Researcher: How does a minibinder hold a site that combines a strand's backbone, which needs hydrogen bond partners, with hydrophobic side chains and charged loops? The target is a DUF35 domain-containing protein from Burkholderiaceae.

Target sequence: MSVRNPAPETRSPAWQSLAAATPRNGLALPHCAACGHHFYPPQRYCPQCLHGDIGYLPDSGAGVVLSVAVLHHTLEPRFAARLPVHVAAVRLDAGVALFALTDAMLAAGTRVTVWLERDDAQPDGVLRARCLSMNDTGDHA

Starting binder: MPDPDEIVRIVVRVEAESPRGPQRMVLEINLRRGRLSDAEFERAARRLARELVRQLGDQMGYRIVSMRVEAERRRN

Backbone model:
Amino acid sequence: MSVRNPAPETRSPAWQSLAAATPRNGLALPHCAACGHHFYPPQRYCPQCLHGDIGYLPDSGAGVVLSVAVLHHTLEPRFAARLPVHVAAVRLDAGVALFALTDAMLAAGTRVTVWLERDDAQPDGVLRARCLSMNDTGDHA
Amino acid sequence: MPDPDEIVRIVVRVEAESPRGPQRMVLEINLRRGRLSDAEFERAARRLARELVRQLGDQMGYRIVSMRVEAERRRN
Repeated sequence: MSVRNPAPETRSPAWQSLAAATPRNGLALPHCAACGHHFYPPQRYCPQCLHGDIGYLPDSGAGVVLSVAVLHHTLEPRFAARLPVHVAAVRLDAGVALFALTDAMLAAGTRVTVWLERDDAQPDGVLRARCLSMNDTGDHA
Repeated sequence: MPDPDEIVRIVVRVEAESPRGPQRMVLEINLRRGRLSDAEFERAARRLARELVRQLGDQMGYRIVSMRVEAERRRN
């Protein structure tokens, strides 16, 4: 007997469109074609002017950590194996604030790069952040 | 006891629904106490917790059912 798999967890159509527009290991931001507003998370309508003409523009993902939260418990298998999971609030240089998962606790003020990470466990992706300054701590290469 | 550099541990407990059934999350936010009154700090912490949970839930595909926010004042 074949047990029907649970319906796949699906993100909103707006998130799926964002993911489809994002380069591998890169970042794209929602952008309103009517008023030029950048925003996050992706939405069907611009949160500023309410027009529905939403595009996605590549972004460097460069930003600064505002704070870090810690996920200690979840029943979600894709995150449970990596507990505790750190979640950074990041202000991008583009002015958008978002939440992204990090490998480690980061101090407020840390420079980071944010990207949309996809893999078999997270086909729609999840935002990740990592400290930019490997060269600041390394051999100056 | 106003130490503006004190870090307050905020614990957020979330119940949610997903296509795979009920889900549960426990999050910790560590916030600098600052010079806010207790009421002002609690309001700010709850607002941040709500925003975090809403955005994280969207990334996970969850529908948030309930959220409980507790502050733990720990002097270390």

Modeller: Every structure and outcome here comes from prediction, and none is measured. The binder's second strand pairs with the target around V70 to H73, while its first helix lies against target W15, V87 and F99.

Researcher: What does R20→Q + Q23→R + M60→R do to the binder?

Modeller: Predicted affinity decreases sharply. Originally, loop residue R20 forms a salt bridge with target E76, strand residue Q23 rests on target L75, and helix residue M60 meets target R78 and F79. The variant has no reliable placement. Arginine might be repelled by target R78, but no substitution is isolated.

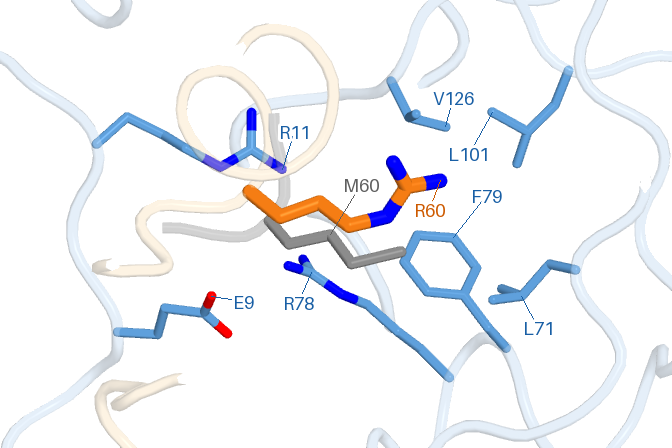
M60→R overlaid on the earlier pose, with the old side chain gray, the new one orange, and target residues including R78 and F79 blue. Throughout, dashed lines are the polar contacts of just the one model drawn; a bond that most other predictions lack is treated as absent in the text.

Researcher: And R20→Y + L27→Q?

Modeller: Again there is a large decrease in predicted affinity, with no dependable pose. Tyrosine cannot keep the salt bridge, and glutamine puts a polar amide where the strand's L27 covers target L71. Either could matter.

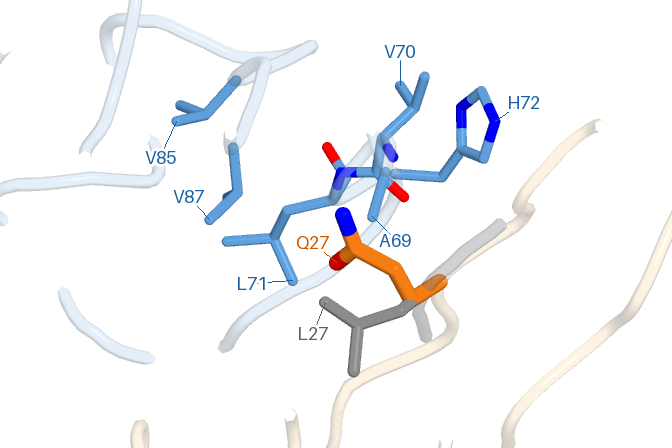
L27→Q overlaid on the earlier pose, near target A69, L71 and V87.

Researcher: What about R24→D + E51→R?

Modeller: Predicted affinity increases, making this the incumbent, the best design so far. Strand position 24 trades a backbone hydrogen bond with target L75 for a bond to target H73, plausibly a good partner for aspartate. Helix position 51 lies on target F99 before and after. Both substitutions carry forward.

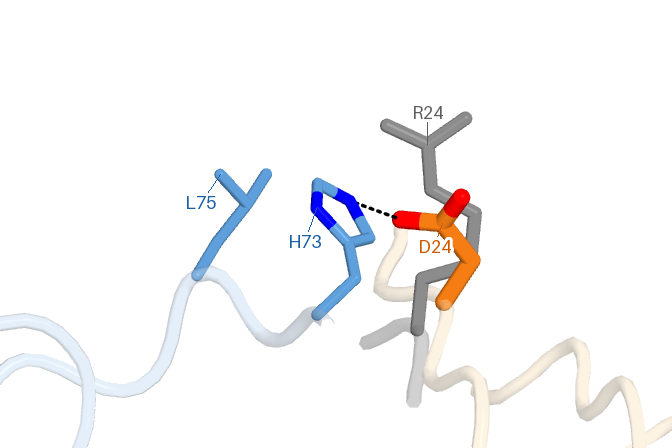
R24→D with target H73 and L75.

Researcher: How does L27→N fare?

Modeller: Predicted affinity decreases steeply, and no trustworthy pose emerges. This lone substitution suggests that target L71 needs a hydrophobic neighbour, which the small, polar asparagine cannot supply.

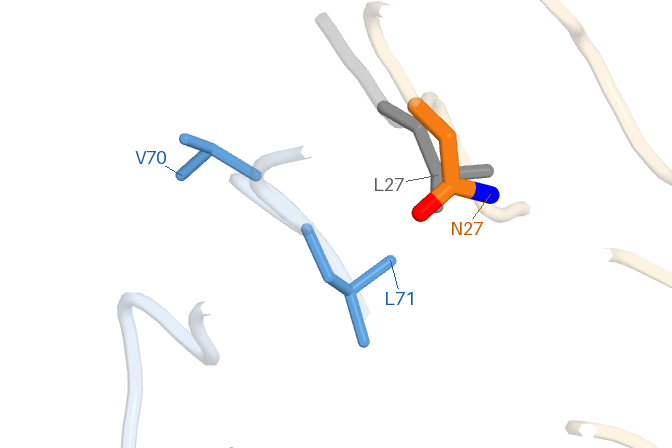
L27→N with target V70 and L71.

Researcher: Suppose the step is S18→Y + D24→Y.

Modeller: Predicted affinity decreases. Loop position 18, previously without a steady partner, grazes target L75 and E76. Y24 leans on target H73 without aspartate's hydrogen bond, possibly a poor exchange, and binder Q59 stops packing against target R11.

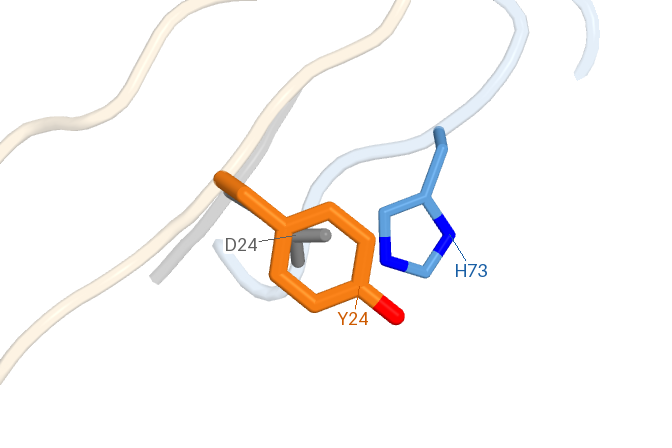
D24→Y with target H73.

Researcher: What comes of L27→V + E28→Q + L52→M?

Modeller: A decrease in predicted affinity. The shorter V27 only skims target L71, while Q28 keeps the bonds to target V70 and H72. Helix position 52 stays on target F99 but swaps target V87 for A69. Valine's short reach is a plausible cause, though not isolated.

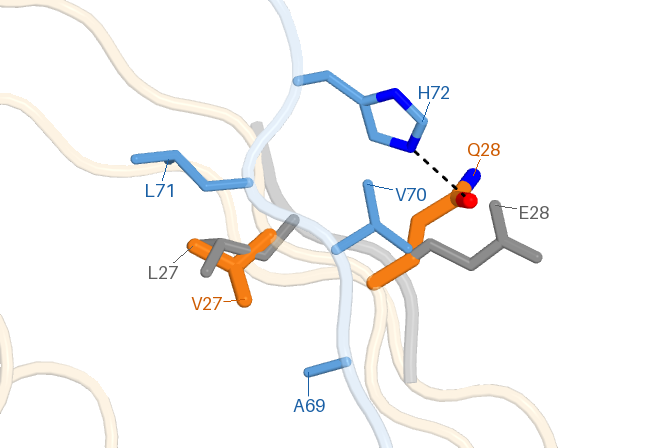
L27→V + E28→Q with target A69, V70, L71 and H72.

Researcher: And Y62→F?

Modeller: Predicted affinity is about unchanged, so the incumbent stays. This loop tyrosine brushes target T74 and E76. Without the hydroxyl, the ring settles against target E76, and binder Q23 bonds to that residue's backbone, with no evident benefit.

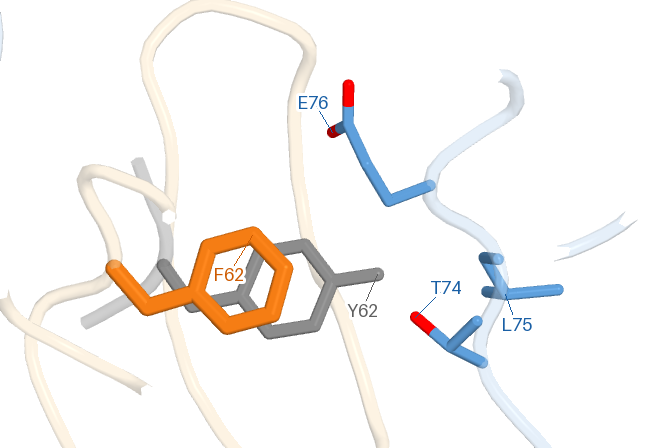
Y62→F with target T74, L75 and E76.

Researcher: What does V26→I do?

Modeller: It leaves predicted affinity level and is not kept. Both residues lie against target H73 and pair with the backbone of target H72 and H73. Both are beta-branched and suit a strand, so the extra carbon apparently adds little.

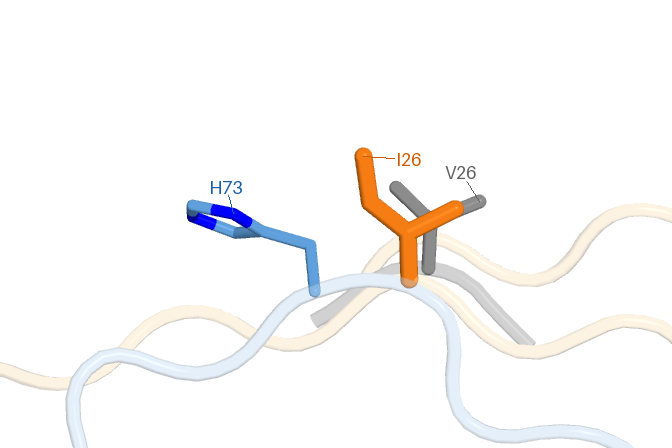
V26→I with target H73.

Researcher: How about Q23→F?

Modeller: Predicted affinity decreases. Position 23 moves from target L75 to E76, and binder D24 loses its bond to target H73 while gaining a backbone bond with target T74. A nonpolar ring may suit this acidic surrounding less well than an amide.

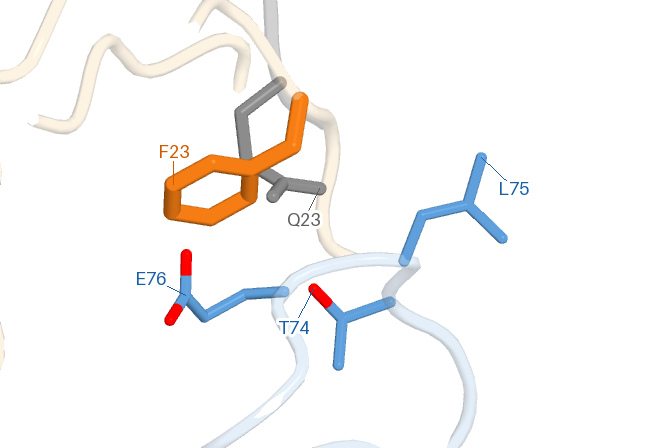
Q23→F with target T74, L75 and E76.

Researcher: In the helix, what happens with Q55→H?

Modeller: Predicted affinity holds roughly steady, and the incumbent remains. Histidine still lies against target F99 but lacks glutamine's hydrogen bond to its backbone, suggesting that bond is dispensable.

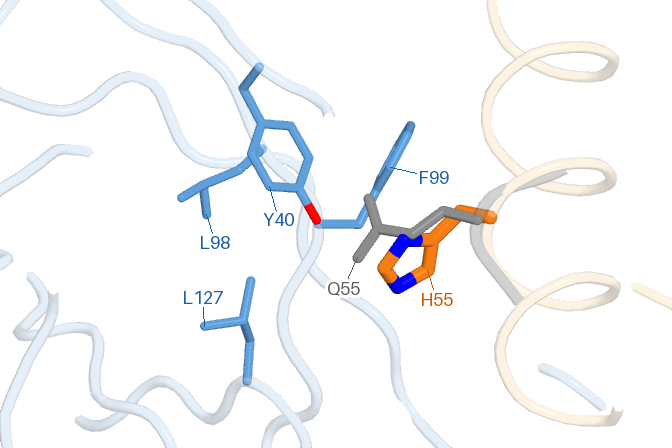
Q55→H with target Y40, L98, F99 and L127.

Researcher: And Q55→E + D58→E + Y62→F?

Modeller: Predicted affinity increases greatly, and all three join the incumbent. In the helix, D58 hardly reaches target R11 and W15. E58, one carbon longer, nestles against both and hydrogen bonds with target R11 and S12. E55 contacts target P41 and F99, F62 meets target E76, and binder Q23 gains bonds to that glutamate. Since Y62→F alone is neutral, E58's reach is an attractive explanation, but E55 or the combination may contribute.

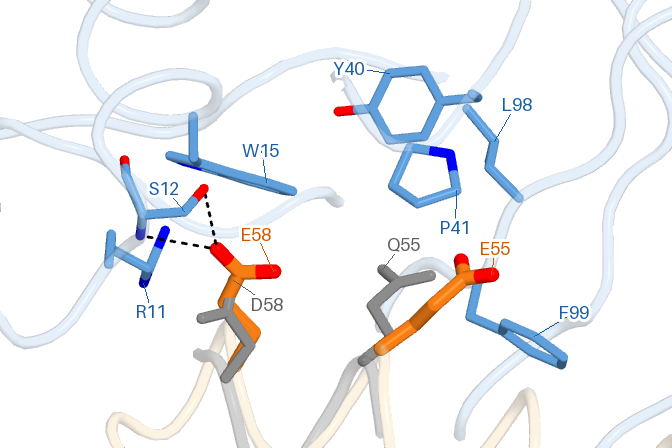
Q55→E + D58→E with target R11, S12, W15, P41 and F99.

Researcher: What follows from R51→L + E58→R?

Modeller: A large decrease in predicted affinity. L51 keeps target F99 but loses arginine's packing and hydrogen bond with target A97. R58 still touches target W15, yet gives up the bonds to target S12 and brings positive charge near target R11. Both changes could hurt.

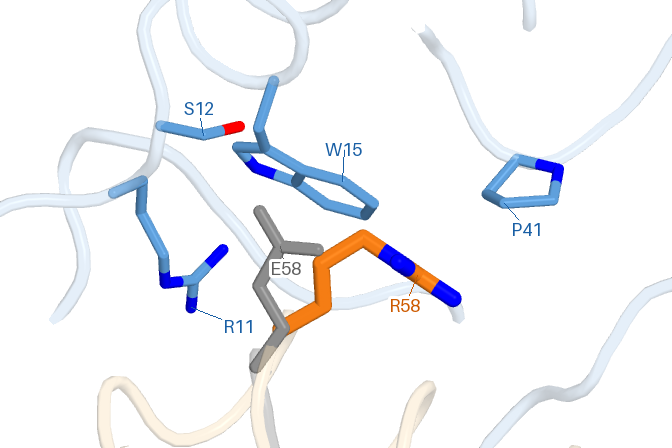
E58→R with target R11, S12, W15 and P41.

Researcher: What about L48→A?

Modeller: Predicted affinity increases, and the incumbent takes on A48. The helix leucine lies against target F99, whereas alanine has no lasting contact, and binder M60 loses its backbone bond with target R78. The contacts do not explain this gain.

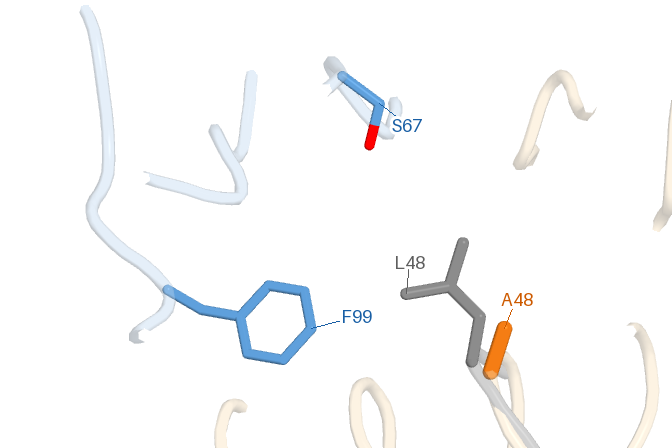
L48→A with target S67 and F99.

Researcher: How does L27→Q + E28→P + G61→Y fare?

Modeller: Predicted affinity decreases sharply. The pose shifts, with position 27 leaving target L71 for F99. P28 meets target S67 instead of V70 and H72, and its missing backbone NH probably disrupts strand pairing. In the loop, Y61 reaches target R78, F79 and D124, which glycine does not, but that fails to compensate.

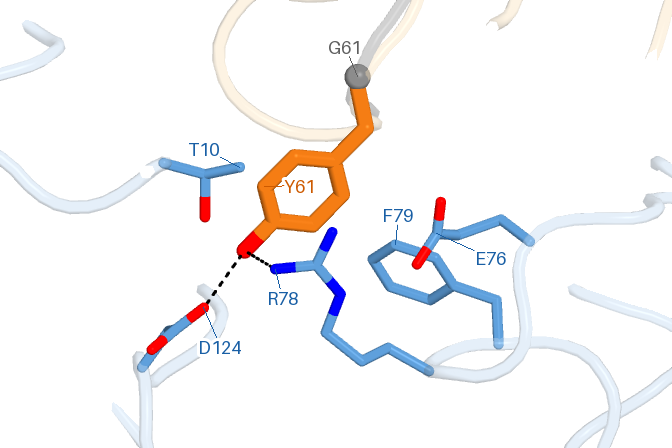
G61→Y near target R78, F79 and D124, with the old binder overlaid on the new pose.

Researcher: And L52→P?

Modeller: Here predicted affinity decreases. Position 52 still touches target F99, but binder E58 no longer packs against target R11. Proline likely distorts the helix that carries both.

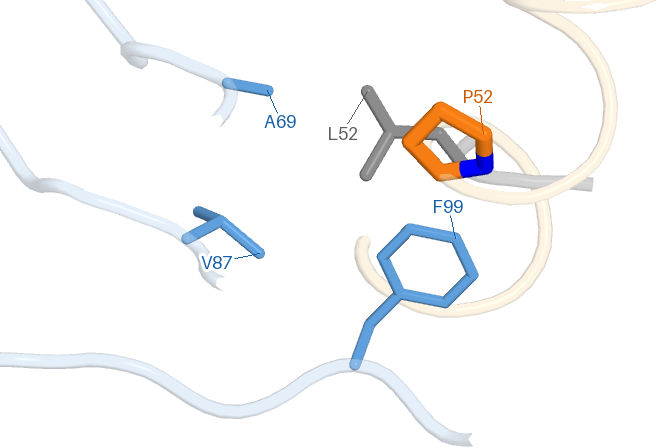
L52→P with target A69, V87 and F99.

Researcher: Suppose the step is P19→I + Q59→E.

Modeller: Predicted affinity decreases markedly. Loop position 19 slides from target P8 to E9. In the helix, Q59 bonds to the backbone of target F99 and L127, and E59 loses those bonds. Glutamate cannot donate hydrogen bonds as an amide does, which may explain much of the loss.

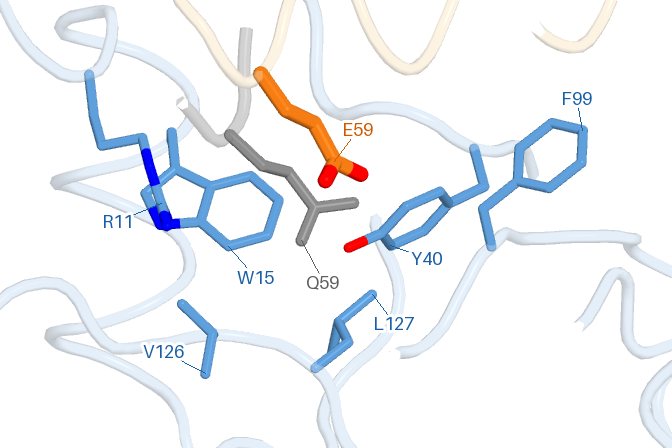
Q59→E with target R11, W15, F99 and L127.

Researcher: What does S18→R + V26→Q + I29→W give?

Modeller: A steep decrease in predicted affinity. R18 takes over binder R20's salt bridge to target E76. Q26 keeps its backbone pairing but no longer rests on target H73, whose bond to binder D24 also goes. W29 reaches target S67, A69 and F99, where isoleucine only grazes A69. The new contacts seem to displace better ones.

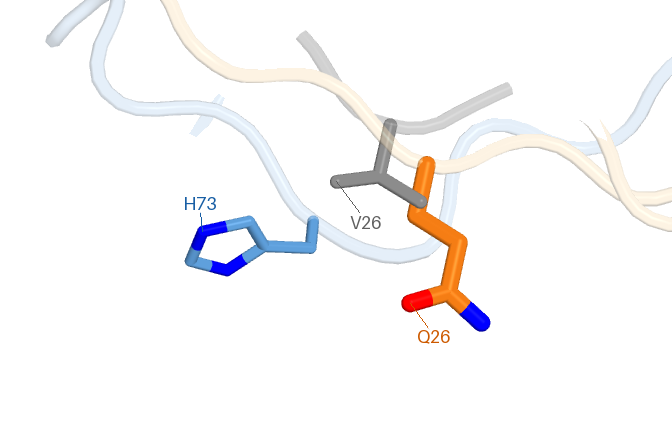
V26→Q with target H73.

Researcher: And Q59→Y + G61→L?

Modeller: Predicted affinity decreases greatly. Y59 gains target L101 and V126 but drops the bond to target F99's backbone. L61 presses on target P8 through R11, a loop glycine scarcely meets, while binder Q23 loses target E76. Added bulk may pull polar contacts out of alignment.

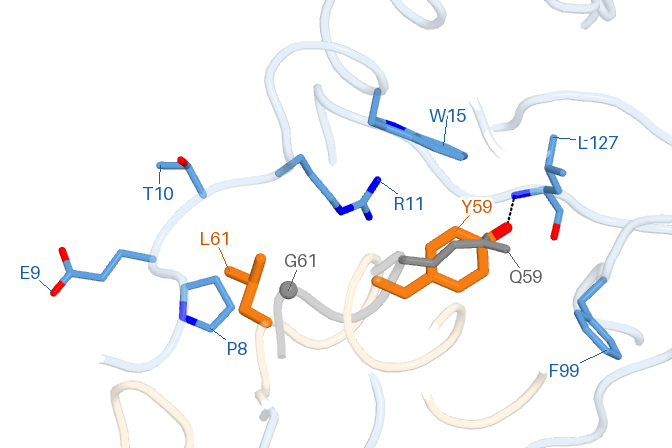
Q59→Y + G61→L with target P8 through R11, W15, F99 and L127.

Researcher: What about L56→K + G61→N?

Modeller: Predicted affinity decreases sharply, leaving no credible pose. Helix residue L56 sits against target V87, so lysine would probably bury a charge. Asparagine might also crowd the loop, and the effects cannot be separated.

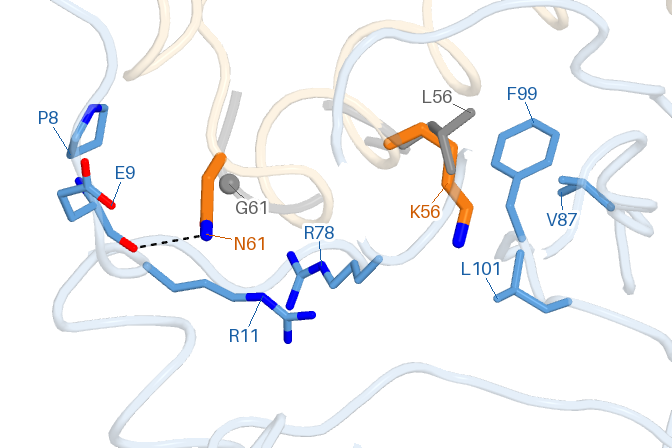
L56→K + G61→N with target E9, R11, V87 and F99.

Researcher: Which design is best overall?

Modeller: The incumbent carrying R24→D + L48→A + E51→R + Q55→E + D58→E + Y62→F. Its predicted affinity is far above that of the starting design, and its interface is modelled with confidence.

Its sequence: MPDPDEIVRIVVRVEAESPRGPQDMVLEINLRRGRLSDAEFERAARRAARRLVRELGEQMGFRIVSMRVEAERRRN

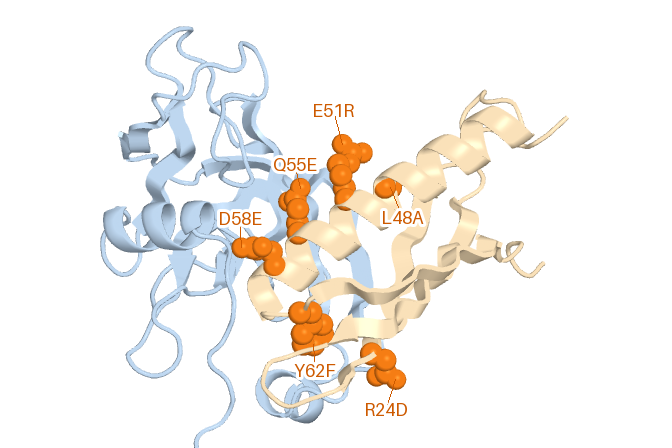
The whole final complex, with the target pale blue, the binder pale orange, and side chains that differ from the start as orange spheres.

Researcher: So what does this target want from a binder?

Modeller: The predictions favor a strand paired through binder positions 26 and 28, with leucine at 27 against target L71 and valine or isoleucine at 26 against target H73. Nearby they prefer hydrogen bonding side chains, Q23 for target E76 and D24 for target H73.

On the helix, they favor a small residue at 48, leucines at 52 and 56 against target F99 and V87, and methionine at 60 against target F79. Glutamate at 58 reaches target R11, S12 and W15, while glutamine at 59 bonds to the target's backbone. Several of these preferences rest on combined substitutions and remain inferences.

They disfavor polar residues at 27, phenylalanine at 23 and proline within the helix. With less certainty, they also argue against proline in the paired strand, positive charge at 56, 58 or 60, and replacing Q59 or G61.